# Reading a minibinder interface with a YchJ-like domain

A phenylalanine stands out on one helix of the YchJ-like middle NTF2-like domain-containing protein from Myxococcota, offering an aromatic ring in a site otherwise rich in charged residues. Variants of a 70-residue helical minibinder were compared against this site. All structures and binding outcomes here were computed, and none came from an assay.

Target sequence: MRSPNAPCPCGSGRKFKRCCRRLHQGTPAADPEALMRSRYSAYAVGAVEYLLDTTDPEGPQHRDDRAAWAEEIRRFSTLTRFQKLEVREVGPIVDDRAEVLFFAKLSREGQDVSFAERSVFVRRDGRWFYVSGEHVAPDHAGP

Starting binder: SREARDRLLRRLGRRFNQLQRQGKSYDQARKILLEEVKEKEGEFPYAILKKAFSDGEFMLYIGKAAALEQ

Modelled complex:
């Protein structure tokens, strides 16, 4: 568990307790970027239920076997070092849908597994959900 | 090698994404993919894929298939 006083893993520059932890504890994300940052932080700190609860229940990432889904995310969170998040582009909200382009610097057992992704988010009944993402070449997405 | 393993998982990620585009749920696609690999490619690729699912690593490859068509 990350110290509440440590910098938020999402890279906002705020302490975790004043940033993504509030969203993990029930404050709704105000927009797709806030949701994306809070989900990255959730992976980094092992807030597994938050990841399940913010995944579009009608989308391709939804899994009916909640226990297996949670355990696989927990193992990913535990086995991966989350080093940096860089938000590159925040697309407009159109018809309750938006895209966010980001780069995540990650490692697993000393190996670089960094990637860039164009993630899709939808708003349902006033709440934002993660739908899916397309990985993109790091040169097209990042510095 | 690590490079060969990465190429294998990237290819399998593309197949997984294809199954989902055909309407398979995550769990259906996982089952189909594991069965296909075991039957057509053998125990070594199967073991690699099975471990990648169980430790959450395969999530890193599911989105990569669309980008690799670049």
């Amino acid at each position: 568990m990350r110290s509440p006083n440590a910098p938020c893993p999402c890279g906002s520059g705020r302490k975790f307790k004043r940033c993504c932890r509030r969203l993990h504890q029930g404050t709704p994300a105000a927009d797709p970027e806030a949701l994306m940052r809070s989900r990255y932080s959730a992976y980094a700190v092992g807030a597994v239920e938050y990841l399940l609860d913010t995944t579009d229940p009608e989308g391709p990432q939804h899994r009916d076997d909640r226990a297996a889904w949670a355990e696989e995310i927990r193992r990913f969170s535990t086995l991966t070092r989350f080093q940096k998040l860089e938000v590159r582009e925040v697309g407009p909200i159109v018809d309750d849908r938006a895209e966010v382009l980001f780069f995540a610097k990650l490692s697993r057992e000393g190996q670089d597994v960094s990637f860039a992704e164009r993630s899709v988010f939808v708003r349902r009944d006033g709440r934002w959900f993660y739908v899916s993402g397309e990985h993109v070449a790091p040169d097209h997405a990042g510095p | 090698s690590r490079e060969a393993r990465d190429r294998l998982l990237r290819r399998l990620g593309r197949r997984f994404n294809q199954l989902q585009r055909q309407g398979k749920s995550y769990d259906q696609a996982r089952k189909i993919l594991l069965e296909e690999v075991k039957e057509k490619e053998g125990e070594f690729p199967y073991a690699i894929l099975k471990k990648a699912f169980s430790d959450g690593e395969f999530m890193l490859y599911i989105g990569k298939a669309a980008a690799l068509e670049q």

That phenylalanine, the target's Phe76, lay against the binder's third and fourth helices, while the binder's second helix faced the target's Arg63 and Glu72. At each step, a script applied mutations to the best design so far. Mutated residues always belong to the binder, and their contact partners to the target.

## 1. Gly63→Pro/Ala67→Pro

In helix 4, Gly63 shared a backbone hydrogen bond with the target's His135, and Ala67 grazed Glu134 and His135. Computed binding went down. The binder shifted, bringing Pro67 against Val120, and the backbone bond disappeared. Proline lacks an amide hydrogen, so two of them probably distorted the helix.

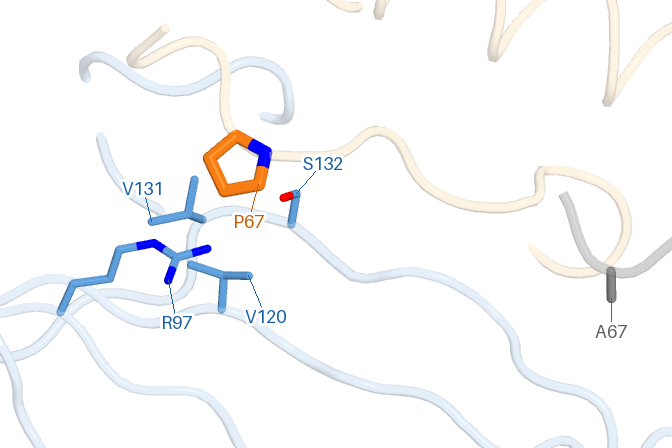
Ala67→Pro near the target's Val120 and Val131, with the old binder laid onto the new pose, the old side chain gray, the new one orange and target residues blue. Only one of the repeated predictions is pictured each time, with dashes for its possible hydrogen bonds; the text counts only contacts that most of the models share.

## 2. Arg30→Lys/Gly63→Tyr

Arg30, in helix 2, formed a salt bridge with the target's Glu72 near the like-charged Arg63, while Gly63 bonded to the His135 backbone. The calculation favored this pair, and it was carried forward. Lys30 kept the bridge, Tyr63 lay against Glu117 and hydrogen-bonded to Tyr130, and the binder's Asp55 gained a bridge to the target's Arg75. Either mutation could have been responsible.

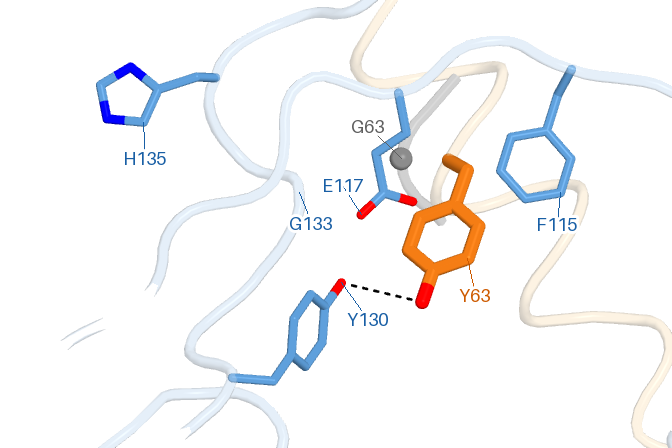
Gly63→Tyr with the target's Glu117, Tyr130 and His135.

## 3. Asp27→Gln/Glu57→Ile

Asp27, in helix 2, paired with the target's Arg63 and hydrogen-bonded to the backbone of Asp64 and Asp65. Glu57, in helix 4, rested against Arg108. Computed binding fell sharply, and the binder could not be placed reliably. Removing two negative charges that faced arginines was the likely cause.

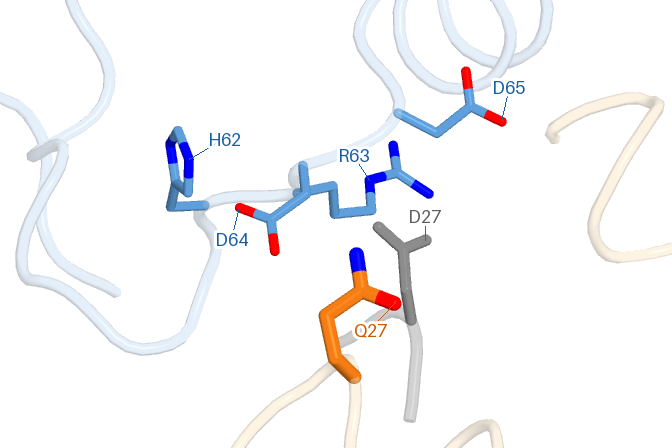
Asp27→Gln beside the target's Arg63, Asp64 and Asp65.

## 4. Gln20→Trp/Gln70→Lys

Gln20, in helix 1, hydrogen-bonded to the backbone of the target's Pro60, whereas the terminal Gln70 had no lasting partner. The variant was strongly disfavored by the calculation. Yet Trp20 kept the bond and leaned on Pro60 and Gln61, and Lys70 brushed Glu134, so the contacts did not explain the loss.

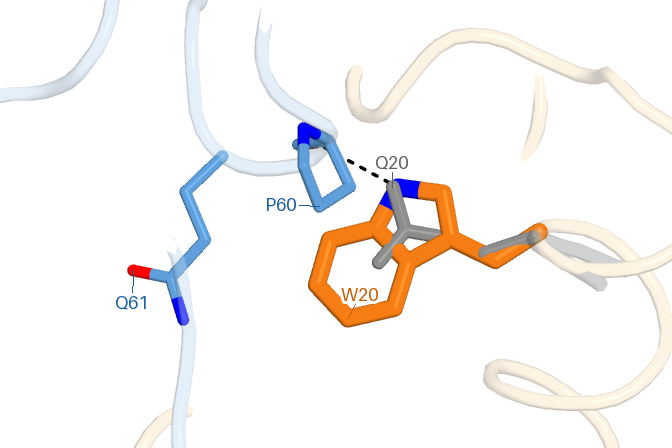
Gln20→Trp next to the target's Pro60 and Gln61.

## 5. Ser54→Asp/Leu60→Trp

The backbone of Ser54, in helix 3, hydrogen-bonded to the target's Arg75. Leu60, in helix 4, nestled among Phe76, Val113 and Phe115. Computed binding dropped steeply, leaving no dependable model of the complex. Tryptophan may have been too large for this hydrophobic patch, though the added charge could also have hurt.

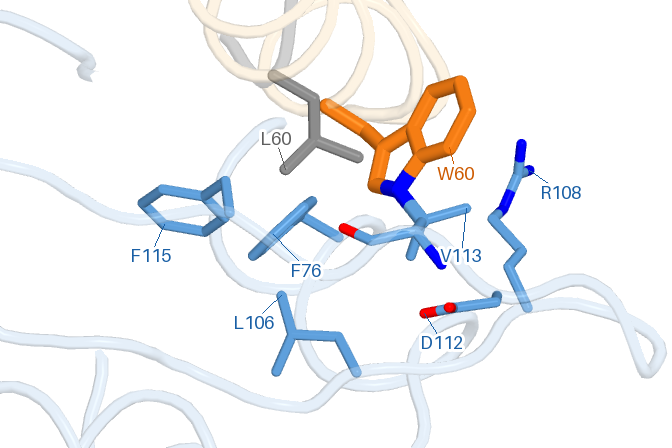
Leu60→Trp with the target's Phe76, Val113 and Phe115.

## 6. Asp55→Glu/Ala66→Lys

Asp55, in helix 3, bridged to the target's Arg75, shared a backbone hydrogen bond with Phe76 and touched Leu79. Ala66, in helix 4, made no consistent contact. The calculation disfavored the change. In a shifted pose, Lys66 reached Phe115 and paired with Glu117, but Glu55 made only a backbone hydrogen bond to Arg75. The binder's Arg2, Ser54 and Glu57 also lost contacts, and new bonds from its Gln20 and Tyr26 apparently did not compensate.

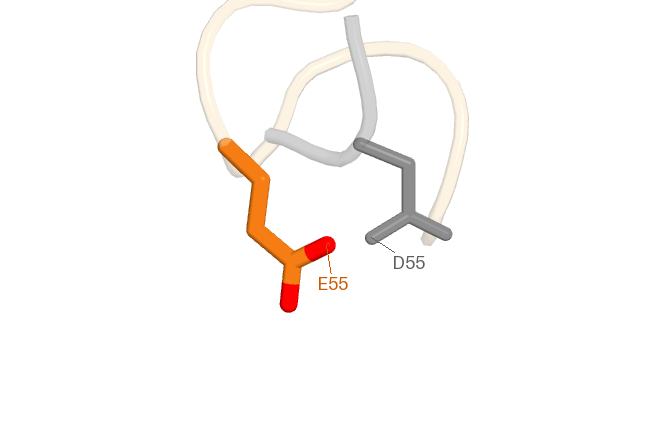
Asp55→Glu, with the old binder laid onto the new pose and no target residue near enough to draw.

## 7. Met59→Phe/Leu60→Ile

These helix 4 neighbors both touched the target's Phe76, with Met59 also reaching Tyr43, and Leu60 reaching Val113 and Phe115. Computed binding declined. Both replacements still met Phe76, but the Tyr43 and Phe115 contacts were gone. Isoleucine branches closer to the backbone than leucine, so shape may have mattered as well as hydrophobicity.

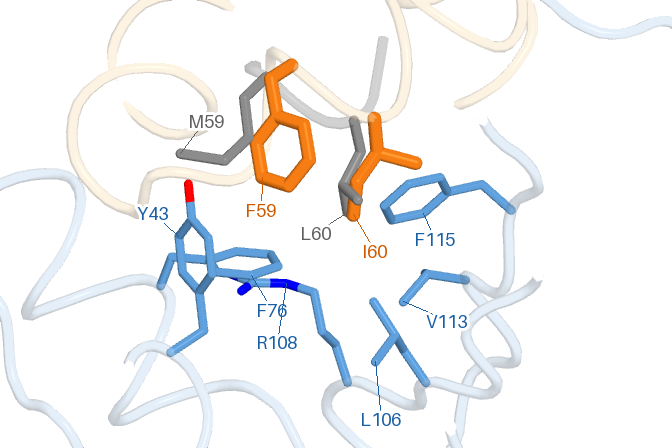
Met59→Phe/Leu60→Ile among the target's Tyr43, Phe76, Val113 and Phe115.

## 8. Asp27→Ile/Leu60→Lys

Asp27 held the target's Arg63 loop, and Leu60 occupied the patch around Phe76. The calculation disfavored this variant heavily and found no convincing placement. Both swaps looked chemically mismatched, with a hydrocarbon facing a charged loop and a charge facing a nonpolar surface.

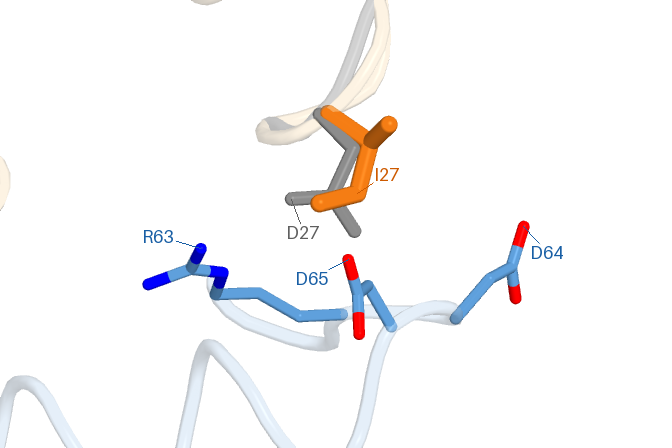
Asp27→Ile, laid onto the earlier pose, with the target's Arg63, Asp64 and Asp65.

## 9. Asp55→Leu/Ala66→Ile

Asp55 engaged the target's Arg75, Phe76 and Leu79, while Ala66 had no regular partner. A large fall in computed binding followed, and the pose became uncertain. Leucine resembles aspartate in outline but cannot form a salt bridge, which may account for part of the fall.

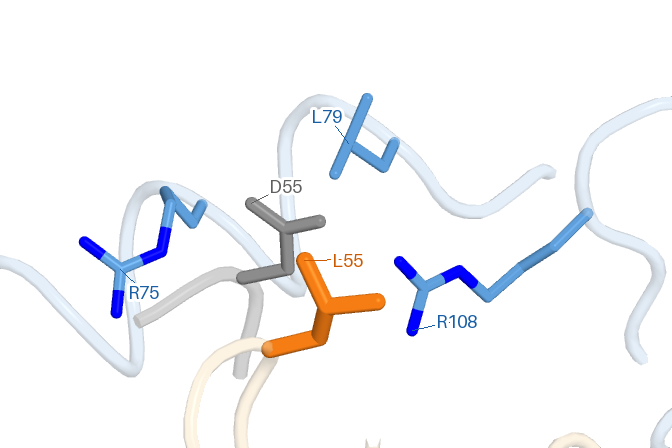
Asp55→Leu near the target's Arg75, Leu79 and Arg108.

## 10. Gln20→Arg/Tyr63→Gly

Gln20 bonded to the target's Pro60 backbone, and Tyr63 contacted Glu117 and Tyr130. Computed binding went up, and both mutations were kept alongside Lys30. Arg20 preserved the Pro60 bond, while Gly63 only skimmed His135. The binder's Ala67 now settled against His135 and its Gln70 hydrogen-bonded to Glu134, perhaps offsetting the missing ring. Tyr63 was evidently dispensable in this setting.

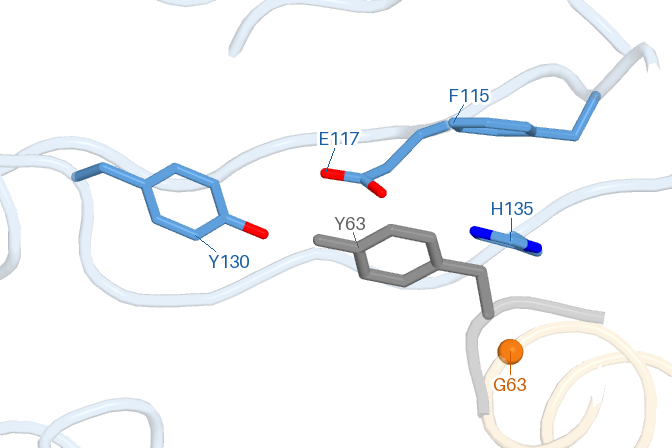
Tyr63→Gly with the target's Glu117, Tyr130 and His135.

## 11. Met59→Ile/Gln70→Asn

Met59 lay on the target's Phe76, and Gln70 bonded to Glu134. This pair was disfavored by the calculation. Ile59 still touched Phe76, but the shorter Asn70 lost the hydrogen bond. That loss, or isoleucine's weaker preference for helices, could explain the result.

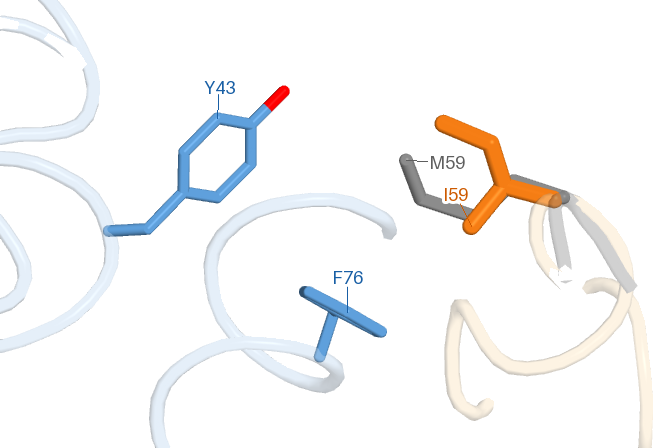
Met59→Ile beside the target's Tyr43 and Phe76.

## 12. Gly13→Ala/Ser54→Pro

Gly13, in helix 1, had no stable target contact, and Ser54 lightly touched Glu71, Glu72 and Arg75. Computed binding plunged, with no trustworthy pose. A proline disrupting helix 3 just before the binder's Asp55 seemed the likelier cause, since alanine usually suits a helix.

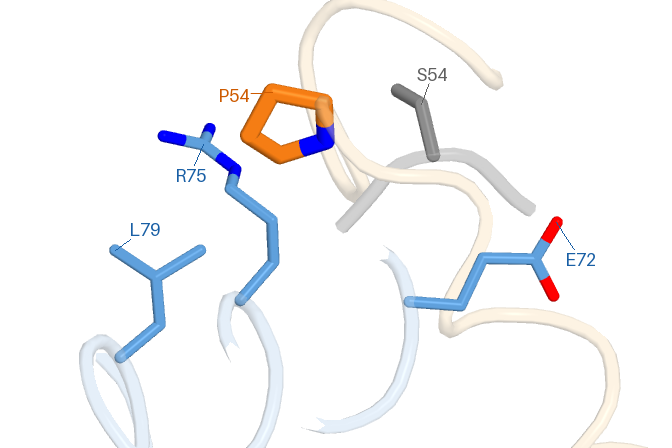
Ser54→Pro, laid onto the earlier pose, with the target's Glu72, Arg75 and Leu79.

## 13. Asp55→Met/Gly56→Val

Asp55 paired with the target's Arg75, and Gly56, in the turn between helices 3 and 4, grazed Glu72 and Phe76. The calculation strongly disfavored the variant and settled on no clear arrangement. Methionine removed the charge, and valine may have strained a turn that suited glycine's flexibility.

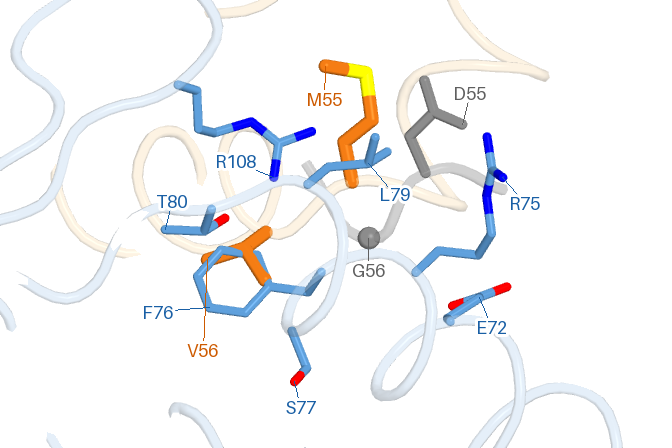
Asp55→Met/Gly56→Val, laid onto the earlier pose, with the target's Glu72, Arg75 and Phe76.

## 14. Lys30→Tyr/Gly56→Tyr

Lys30 bridged to the target's Glu72, which Gly56 also approached. Computed binding went far down, and no reliable complex emerged. Tyrosine could not replace lysine's charge, and a ring at the turn probably crowded the target's helix.

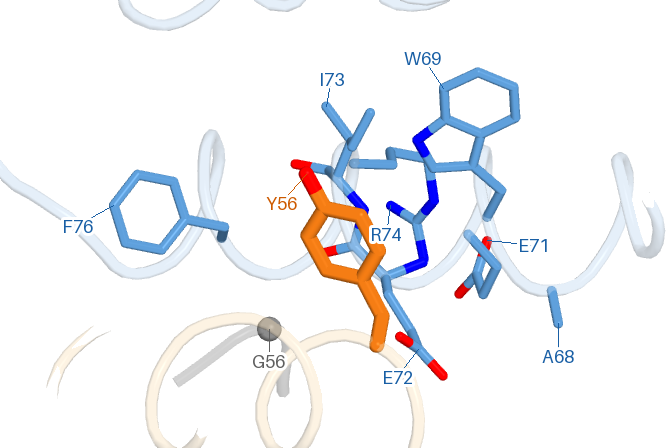
Gly56→Tyr, laid onto the earlier pose, with the target's Glu72, Ile73 and Phe76.

## 15. Lys30→Arg/Glu57→Asp

Lys30 paired with the target's Glu72, and Glu57 lay along Arg108. Although both charges were preserved, the calculation disfavored this pair by a wide margin. Asp57 gained a salt bridge to Arg108, but Arg30 lost the one to Glu72 while staying near Arg63. Arginine had made that bridge in the starting binder, so the contacts offered only a partial explanation.

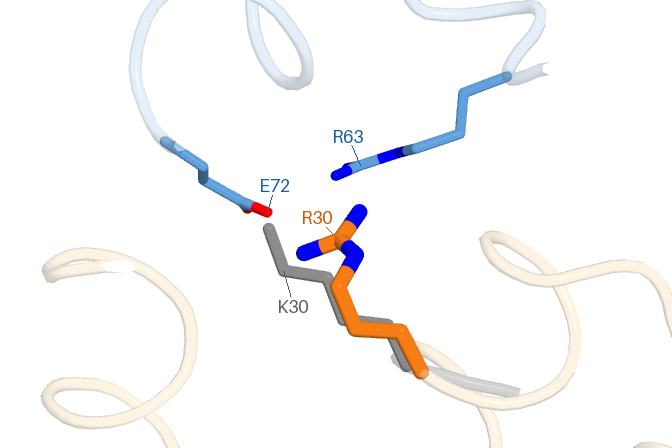
Lys30→Arg with the target's Arg63 and Glu72.

## 16. Arg10→Leu/Met59→Gln

Arg10, in helix 1, had no persistent target contact, while Met59 touched Phe76. Computed binding rose, making this the best design so far. Neither new residue held a steady contact with the target, so the interface did not explain the gain. An effect on the binder's own fold was one possibility.

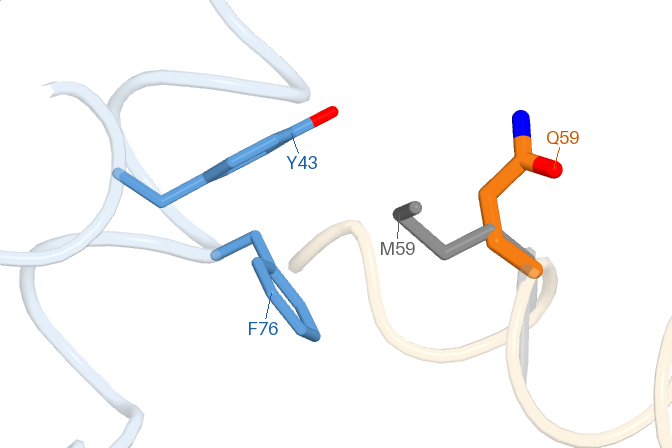
Met59→Gln with the target's Tyr43 and Phe76.

## 17. Glu57→Gln/Gln70→Tyr

Glu57 rested on the target's Arg108, and Gln70 now only brushed Glu134. The result was a steep drop in computed binding and an unresolved pose. Glutamine is about the size of glutamate, which hinted that charge mattered here, although Tyr70 may have contributed.

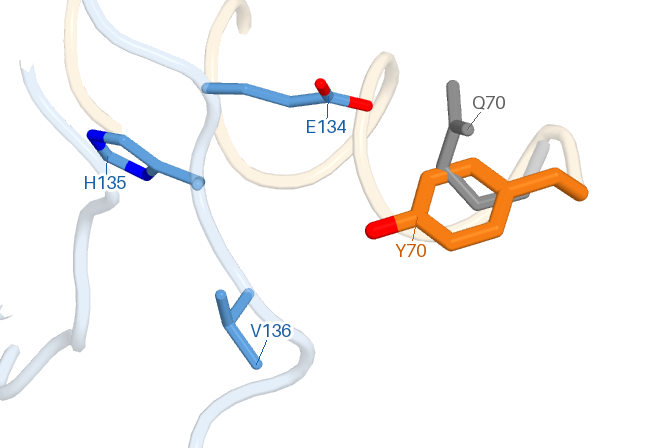
Gln70→Tyr, laid onto the earlier pose, with the target's Glu134, His135 and Val136.

## 18. Gly63→Pro/Lys64→Gln

Both helix 4 residues made glancing contact with the target's His135. The calculation disfavored their replacement. The new residues still grazed His135, but the binder shifted, as in step 1, again suggesting that proline disturbed the helix.

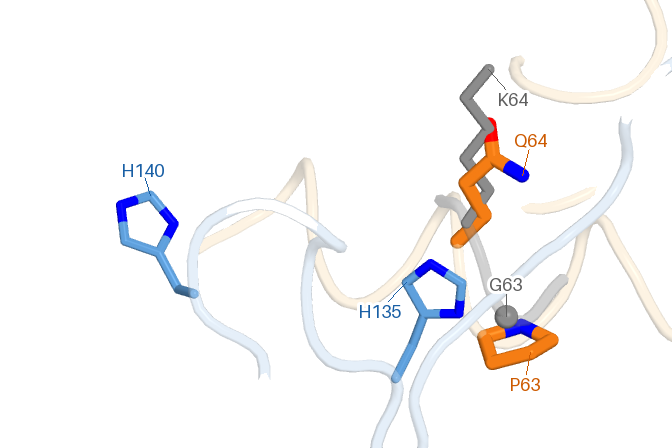
Gly63→Pro/Lys64→Gln near the target's His135 and His140.

## What this target wants from a binder

The best design overall came from step 16, with computed binding far above the start. It differed from the starting binder by Arg10→Leu/Gln20→Arg/Arg30→Lys/Met59→Gln, and its interface was predicted with confidence.

Final binder: SREARDRLLLRLGRRFNQLRRQGKSYDQAKKILLEEVKEKEGEFPYAILKKAFSDGEFQLYIGKAAALEQ

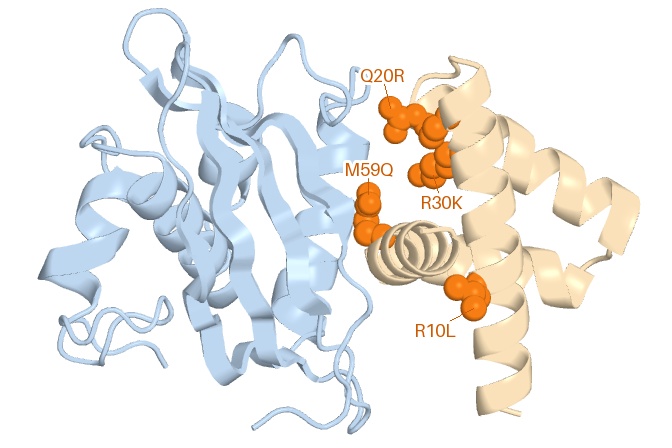
The final complex, with the target pale blue, the binder pale orange and side chains that differ from the start as orange spheres.

Because mutations came in pairs, preferences at single positions remain inferences. The predictions favored a leucine at binder position 60, against the target's Phe76, Val113 and Phe115. Around it they favored acidic residues facing the target's arginines: Asp27 at Arg63, Asp55 at Arg75 and Glu57 at Arg108. Length appeared to count too, since variants that exchanged aspartate and glutamate at 55 or 57 lost ground.

Elsewhere on the binder, the predictions favored Lys30 opposite the target's Glu72, Arg20 at the Pro60 backbone, and the small Ser54 and Gly56 around the turn. Position 59 accepted a polar glutamine, and position 63 either glycine or tyrosine. They disfavored prolines in helices 3 and 4, bulk at the turn, a large or charged residue at 60, and the loss of any of the three acids.